# Designing a minibinder for an Ltp family lipoprotein

The target is an Ltp family lipoprotein from the Terrabacteria group.

Target sequence: MANLPTEYKSALNKAYAYSEKMAMSKMGLYNQLTSEYGEKFSPEAAQYAIDNVKADWNSNTLIKARKYQDSMSMSPEAIRDQLTSEYGEKFTQEEADYAIQNLN

Starting binder: DDDDDDDYDDDEELEKRLFYTFQKDFLEKIKEKGKADNPKAKKLVEKIEKAEESGKLDNTEVRLIINRFIANN

Backbone model:
């Protein structure tokens, strides 16, 4: 194993915490890790973290989709928009497609 | 029988950190679009801040409120 800087290990640990507990998207996670209002990791550490975290992004998308449906009575089409929006959840279109196909 | 008393990354702490980031990112985006003096934007920021203090909004709800505001303004 390569010898990693401690900041990279710390960023990866936070990535696991956020992705597992808050059902975040990859890009939402990157934003939280780098934000001056969030975790304040360097871009390099945050990029390492999102590249190496073993998260199920499709599962997270579905969890969020179900939350919008169950808690806010949103239609599937409105949920798709919210899942992919720059100002929403920032999931990819492919992840949103997966989530919408698995909603009921 | 969940015992979370020494977990520094517990769900509540992570949710609070996420909420703070969303609130501040929203303010920066409103400023970038030249809408910082928009009365509707100011009232929305006040509602989000008050909801944060009372614990009545979660992060999913905050993201929805912000996204809908941006789409309509």
């Amino acid at each position: 194993m390569a010898n990693l800087p401690t900041e990279y290990k710390s960023a990866l640990n936070k990535a696991y915490a956020y992705s597992e507990k808050m059902a975040m998207s990859k890009m939402g996670l990157y934003n939280q890790l780098t934000s001056e209002y969030g975790e304040k990791f360097s871009p390099e550490a945050a990029q390492y973290a999102i590249d190496n975290v073993k998260a199920d992004w499709n599962s997270n998308t579905l969890i969020k989709a179900r939350k919008y449906q169950d808690s806010m009575s949103m239609s599937p089409e409105a949920i798709r928009d919210q899942l992919t929006s720059e100002y929403g959840e920032k999931f990819t279109q492919e992840e949103a497609d997966y989530a919408i196909q698995n909603l009921n | 029988d969940d015992d979370d008393d020494d977990d520094y990354d517990d769900d509540e702490e992570l949710e609070k950190r996420l909420f703070y980031t969303f609130q501040k990112d929203f303010l920066e985006k409103i400023k970038e679009k030249g809408k910082a003096d928009n009365p509707k934007a100011k009232k929305l920021v006040e509602k989000i801040e008050k909801a944060e203090e009372s614990g009545k909004l979660d992060n999913t709800e905050v993201r929805l409120i912000i996204n809908r505001f941006i789409a309509n303004n």

All structures and outcomes here are computed predictions, not measurements.

## 1. What happens with binder Asp10 to Ala, Asp11 to Ser, Leu14 to Ala and Tyr20 to Trp?

Result: This design is expected to be a weaker binder than its parent, the starting sequence. In the parent's helix 1, Leu14 lies against target Ala17, Tyr18, Lys21 and Met22, Asp11 meets target Lys21 and Met22, and Tyr20 rests on target Tyr37. Loop residue Asp10 only grazes the target. The new design has no reliably modelled position, so its contacts cannot explain the loss, though shrinking Leu14 plausibly removes useful nonpolar surface.

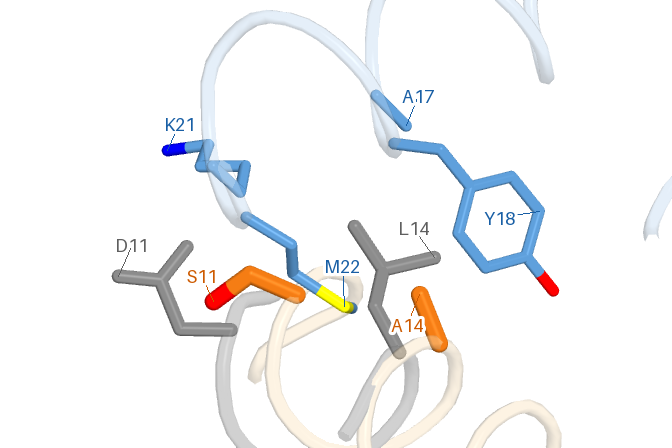
Leu14 to Ala and Asp11 to Ser by target Ala17, Tyr18, Lys21 and Met22, with old side chains gray, new ones orange and target residues blue. Only one of the repeated predictions is pictured each time, with dashes for its possible hydrogen bonds; the discussion ignores those that don't recur across predictions.

## 2. How does binder Asp58 to Asn fare?

Result: Predicted binding is about the same. Asp58, in the loop before helix 3, forms a salt bridge with target Lys67, whereas neutral Asn makes no lasting contact. The bridge seems to contribute little, and the parent stays.

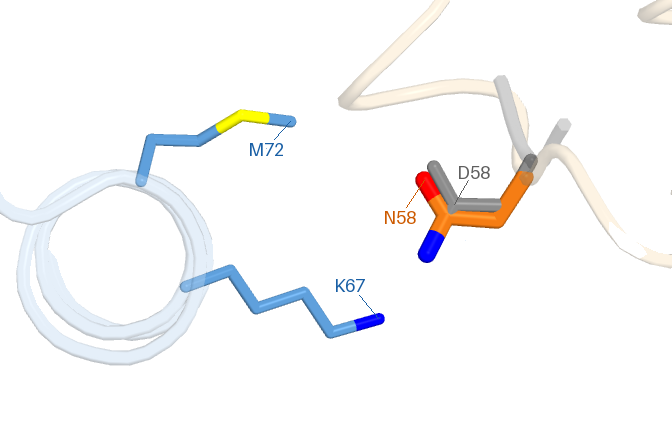
Asp58 to Asn, with target Lys67 and Met72.

## 3. What follows from binder Leu14 to Ile, Tyr20 to Asp and Asp58 to Glu?

Result: The design is expected to bind much like the parent, which is kept. Ile14 holds target Tyr18 and Met22 but loses Ala17 and Lys21. Asp20 leaves target Tyr37, and Glu58 merely brushes target Lys67 and Ser71. Keeping a nonpolar side chain at 14 may be enough, helped perhaps by binder Glu15 now reaching target Met22.

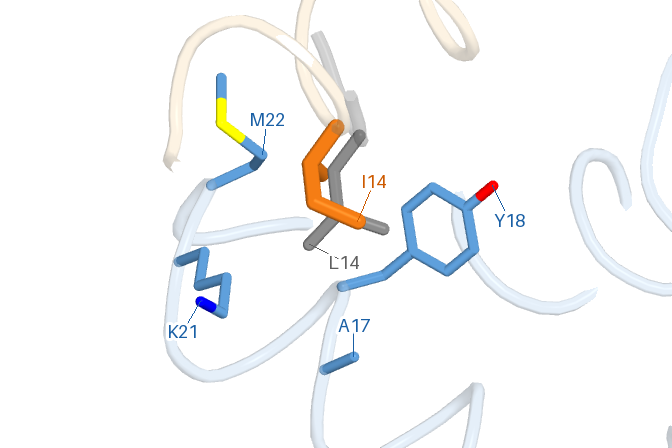
Leu14 to Ile, with target Ala17, Tyr18, Lys21 and Met22.

## 4. What do binder Asp10 to Ala, Glu61 to Asn and Leu64 to Gln do?

Result: A weaker binder is expected, so the parent stands. In helix 3, Glu61 touches target Met72, and Leu64 nestles against target Met72, Met74 and Gln82. None of the new residues keeps a steady contact. A polar amide suits those methionines poorly, making Gln64 a likely cause, although it is not tested alone.

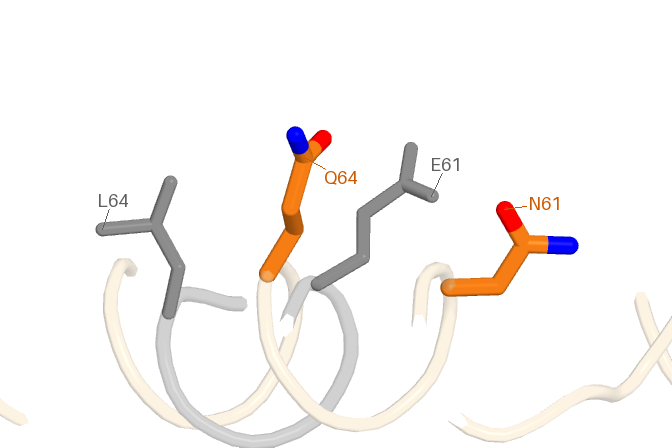
Leu64 to Gln and Glu61 to Asn, with the old binder overlaid on the new pose and no target residue near enough to draw.

## 5. What is the effect of binder Leu14 to Met?

Result: Expected binding hardly changes, and the parent is retained. Met covers the same patch as Leu: target Ala17, Tyr18, Lys21 and Met22. Another flexible, nonpolar side chain of similar size apparently serves equally well.

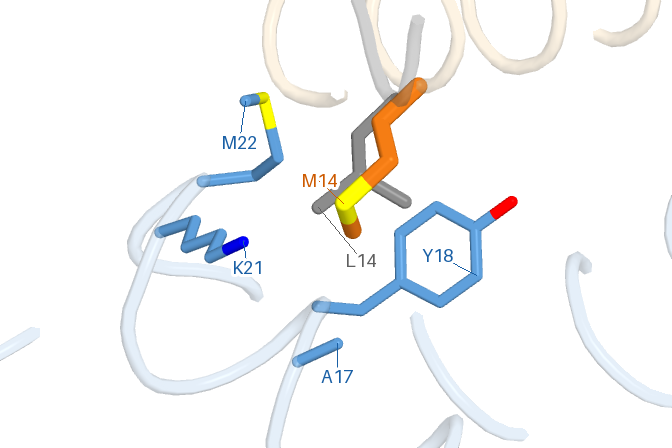
Leu14 to Met, with target Ala17, Tyr18, Lys21 and Met22.

## 6. What about binder Leu18 to Asn, Tyr20 to Thr, Lys24 to Val and Lys33 to Tyr?

Result: These helix 1 substitutions leave predicted binding level with the parent and are not adopted. The binder, however, docks differently. Leu18 sat among target Tyr18, Met22, Met24 and Gln32, while Asn18 hydrogen-bonds to target Tyr68, Glu89 and the Gly88 backbone. Positions 20 and 24 leave target Tyr37, with Thr20 meeting target Met72, and Tyr33 skims target Lys21. The tie therefore says little about what the original site tolerates.

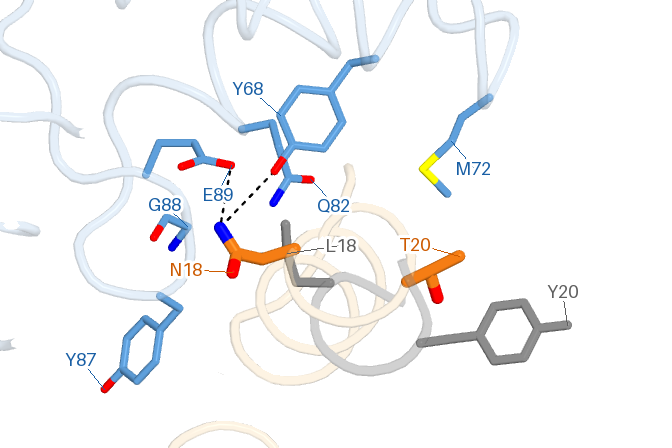
Leu18 to Asn and Tyr20 to Thr, with the old binder overlaid on the new pose, near target Tyr68, Met72, Gly88 and Glu89.

## 7. How does binder Tyr20 to Phe compare?

Result: No real change in binding is predicted, so Tyr20 remains. Phe leans on target Tyr37 just as Tyr does, suggesting that the hydroxyl is dispensable. With Asp tolerated in design 3, even the ring may be optional.

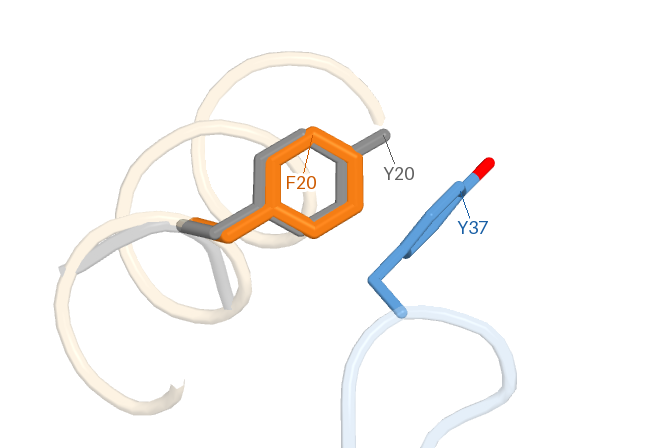
Tyr20 to Phe, with target Tyr37.

## 8. What comes of binder Arg63 to Lys?

Result: The design is expected to match the parent, which carries on. From helix 3, Arg63 forms a salt bridge with target Glu89 and hydrogen-bonds to target Gln82 and the Gly88 backbone. Lys loses those hydrogen bonds and approaches positively charged target Lys64, but keeps the bridge and rests against target Gly88 and Glu89. A long, positive side chain seems sufficient.

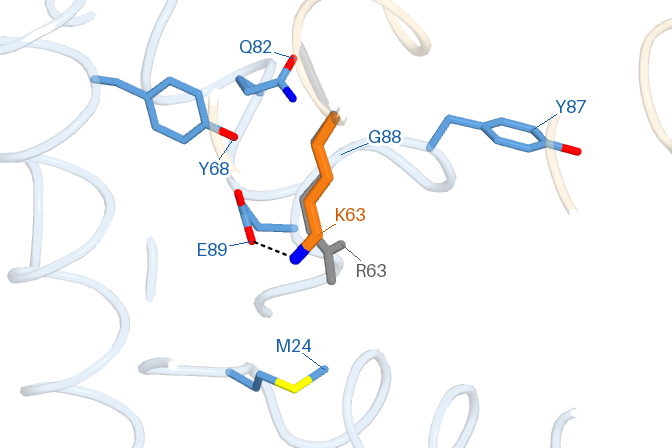
Arg63 to Lys, with target Gln82, Gly88 and Glu89.

## 9. Where does binder Leu14 to Gln lead?

Result: It gives what is expected to be a weaker binder and is dropped. Gln retains target Tyr18 but loses Ala17, Lys21 and Met22. Since Gln is close in size to the tolerated Met, its polarity is the likely problem on this largely nonpolar patch.

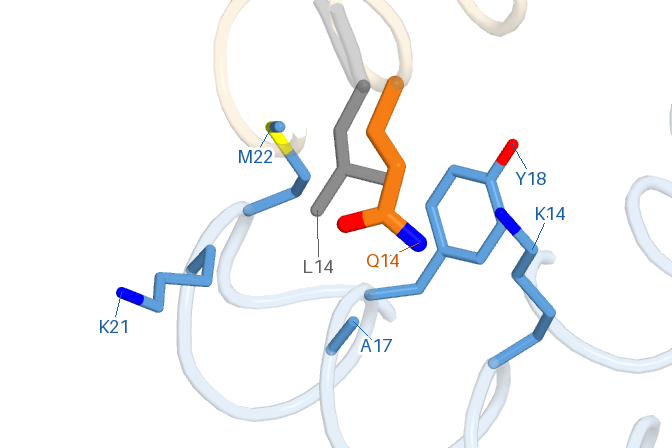
Leu14 to Gln, with target Ala17, Tyr18, Lys21 and Met22.

## 10. What happens with binder Lys24 to Gly?

Result: This design is expected to be a stronger binder and becomes the parent. Lys24 lay against target Tyr37, which Gly scarcely reaches, while neighbouring binder Asp25 gains a hydrogen bond to target Ser35. Removing the long side chain may let helix 1 settle against this target loop. Gly usually destabilizes helices, so the benefit is probably specific to this spot.

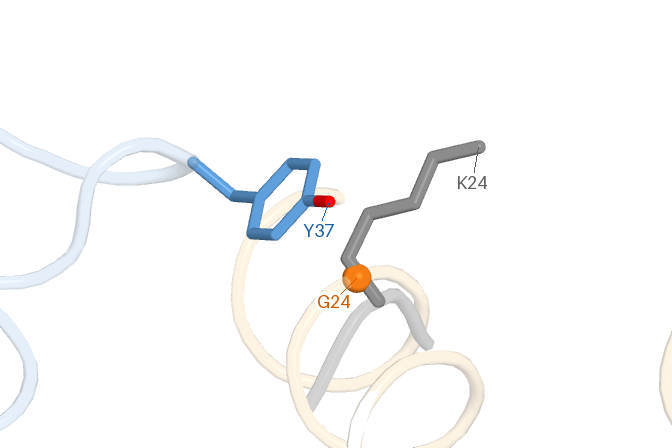
Lys24 to Gly, with target Tyr37.

## 11. How do binder Asp9 to Trp, Glu15 to Asp, Arg17 to Leu and Ile70 to Val fare?

Result: Predicted binding weakens, and the Gly24 parent stays. The binder adopts another pose. Trp9, in the opening loop, and Leu17, in helix 1, make no steady contact, forfeiting salt bridges to target Lys14 and Glu39, respectively. Asp15 moves from target Met22 to pair with target Lys67, and Val70, in helix 3, moves from target Tyr87 to Met22. Losing the charge pairs may unsettle the original pose, but no single substitution can be blamed.

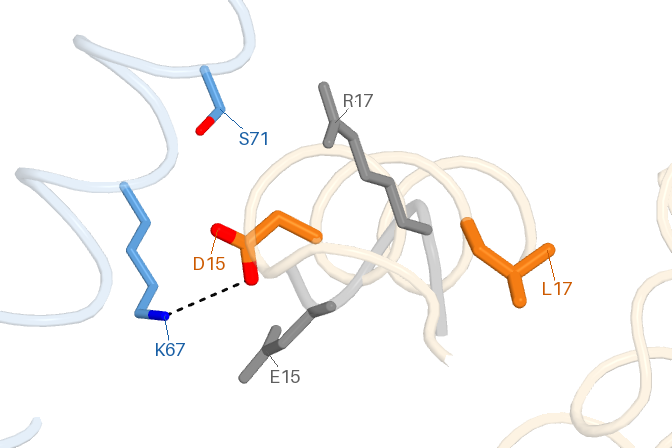
Arg17 to Leu and Glu15 to Asp, with the old binder overlaid on the new pose, near target Lys67 and Ser71.

## 12. What do binder Tyr8 to Met, Leu18 to Ile and Glu61 to Gly bring?

Result: Binding is expected to be similar, so none is carried forward. Ile18 loses target Gln32 but keeps Tyr18, Met22 and Met24, the nonpolar part of the site. Loop position 8 gives up only a faint touch on target Lys14. Gly61 nearly loses target Met72, suggesting that Glu61 adds little.

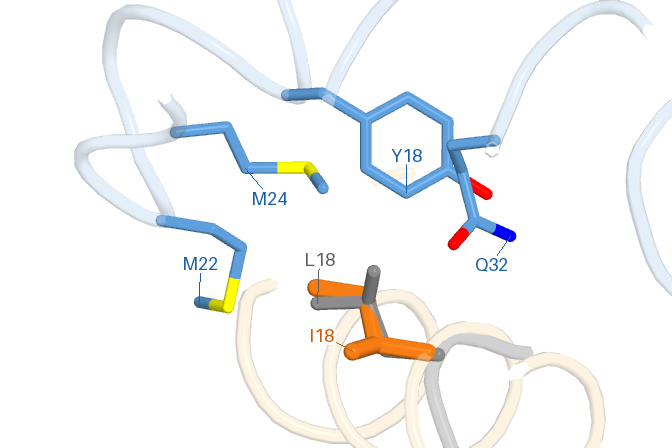
Leu18 to Ile, with target Tyr18, Met22, Met24 and Gln32.

## 13. What follows from binder Asp9 to Phe, Asp25 to Glu, Glu28 to Ala and Ile70 to Leu?

Result: A stronger binder is expected, and all four pass into the new parent. In helix 1, the longer Glu25 keeps its hydrogen bonds to target Asn31 and Ser35 and also reaches target Tyr37. Ala28 still touches that ring, giving up a hydrogen bond to it but removing a negative charge near target Glu36. Phe9 loses the salt bridge to target Lys14 yet stays against it, and Leu70 keeps target Tyr87. Less repulsion and a better fit around target Tyr37 could explain the gain, though neither is isolated.

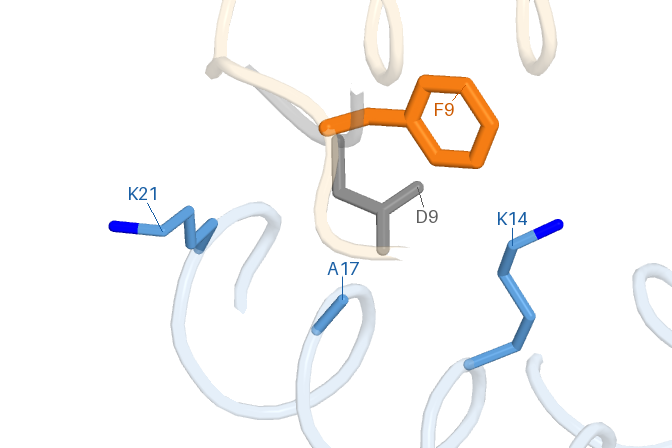
Asp9 to Phe, with target Lys14, Ala17 and Lys21.

## 14. What about binder Tyr8 to Lys, Arg17 to Glu, Leu18 to Val and Asn67 to Glu?

Result: The design is expected to be a weaker binder, leaving the parent in place. Glu17 turns the salt bridge with target Glu39 into a like-charge encounter, despite a new backbone hydrogen bond to target Gln32. The smaller Val18 loses target Met24 and Gln32. In helix 3, Glu67 keeps the hydrogen bond to target Ser85 but not the one to Gln82. Position 8 stays clear of the target, so the other three are likelier causes.

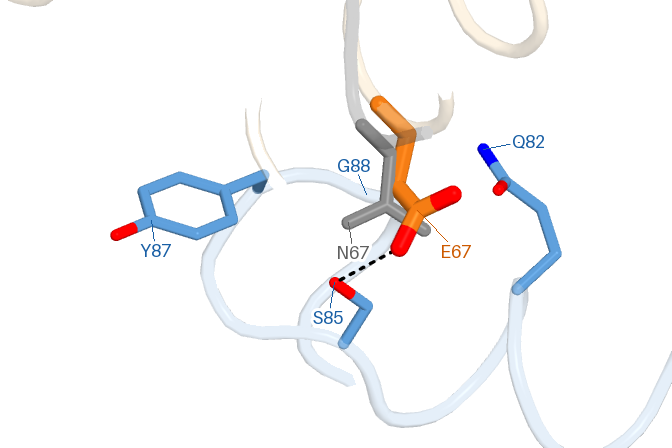
Asn67 to Glu, with target Gln82, Ser85, Tyr87 and Gly88.

## 15. How do binder Leu14 to Tyr, Leu18 to Trp and Asp58 to Glu compare?

Result: This is expected to be a much weaker binder, and the parent is kept. Tyr14 retains the leucine's contacts and adds a hydrogen bond to target Lys14. Trp18 keeps target Met22 and Met24 but trades Tyr18 and Gln32 for Lys64. Glu58, tolerated in design 3, forms a salt bridge with target Lys67. These contacts do not explain so large a loss, though two bulky rings a helical turn apart may crowd the site.

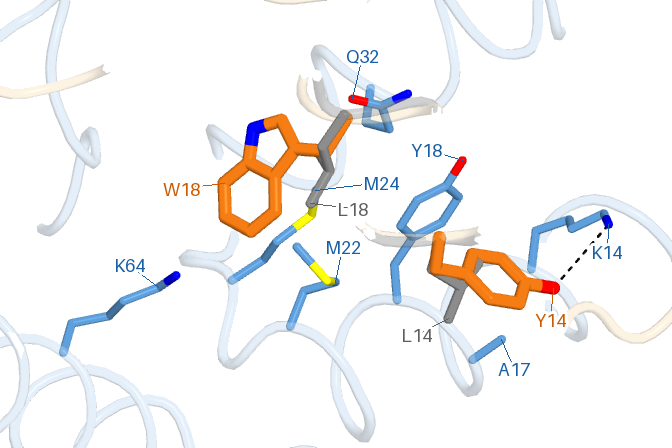
Leu14 to Tyr and Leu18 to Trp, with target Lys14, Tyr18, Met22, Met24, Gln32 and Lys64.

## 16. What is the effect of binder Tyr8 to Pro, Asp10 to Ser and Thr60 to Asp?

Result: The design is expected to be a stronger binder, and all three are kept. Early in helix 3, Thr60 rested on target Lys67 and Tyr68. Asp preserves those contacts and forms salt bridges with target Lys64 and Lys67, which plausibly outweigh its closeness to target Glu89. In the opening loop, Pro8 gains a backbone hydrogen bond to target Lys14, and Ser10 just grazes target Lys21. The credit may be shared.

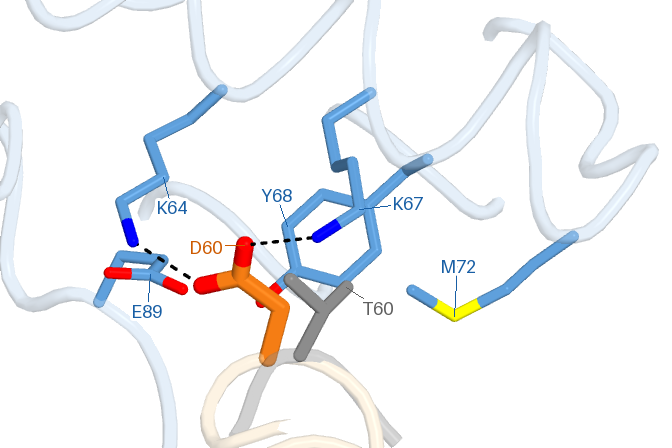
Thr60 to Asp, with target Lys64, Lys67, Tyr68 and Glu89.

## What does this target want from a binder?

Design 16 is the best overall, combining its substitutions with those of designs 10 and 13. It is expected to be a much stronger binder than the start, with a confidently predicted interface.

Final binder: DDDDDDDPFSDEELEKRLFYTFQGEFLAKIKEKGKADNPKAKKLVEKIEKAEESGKLDNDEVRLIINRFLANN

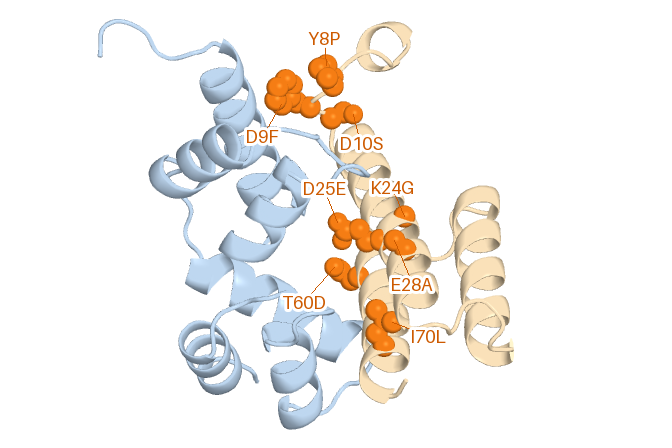
The final complex, with the target pale blue, the binder pale orange and side chains that differ from the start as orange spheres.

The predictions favor medium-sized nonpolar side chains at binder positions 14 and 18, against target Tyr18, Met22 and Met24. Leu suits both, with Met or Ile tolerated at 14 and Ile at 18. Binder Leu64 meets target Met74 and Gln82, and Leu70 meets target Tyr87. Along the target's Ser35 to Tyr37 loop, the predictions favor binder Gly24 and, as part of a group, Glu25 and Ala28.

Polar contacts surround these patches. Binder Arg17 pairs with target Glu39, and Asp60 with target Lys64 and Lys67. Binder Thr21 hydrogen-bonds to target Gln32, and Asn67 to target Gln82 and Ser85. Arg or Lys serves at binder position 63, while 20, 58 and 61 appear forgiving.

The clearest thing to avoid is Gln at binder position 14. On evidence from combined substitutions only, the predictions also disfavor Ala14, Val18, Gln64, loss of the positive charge at 17 and, above all, large aromatic rings at both 14 and 18.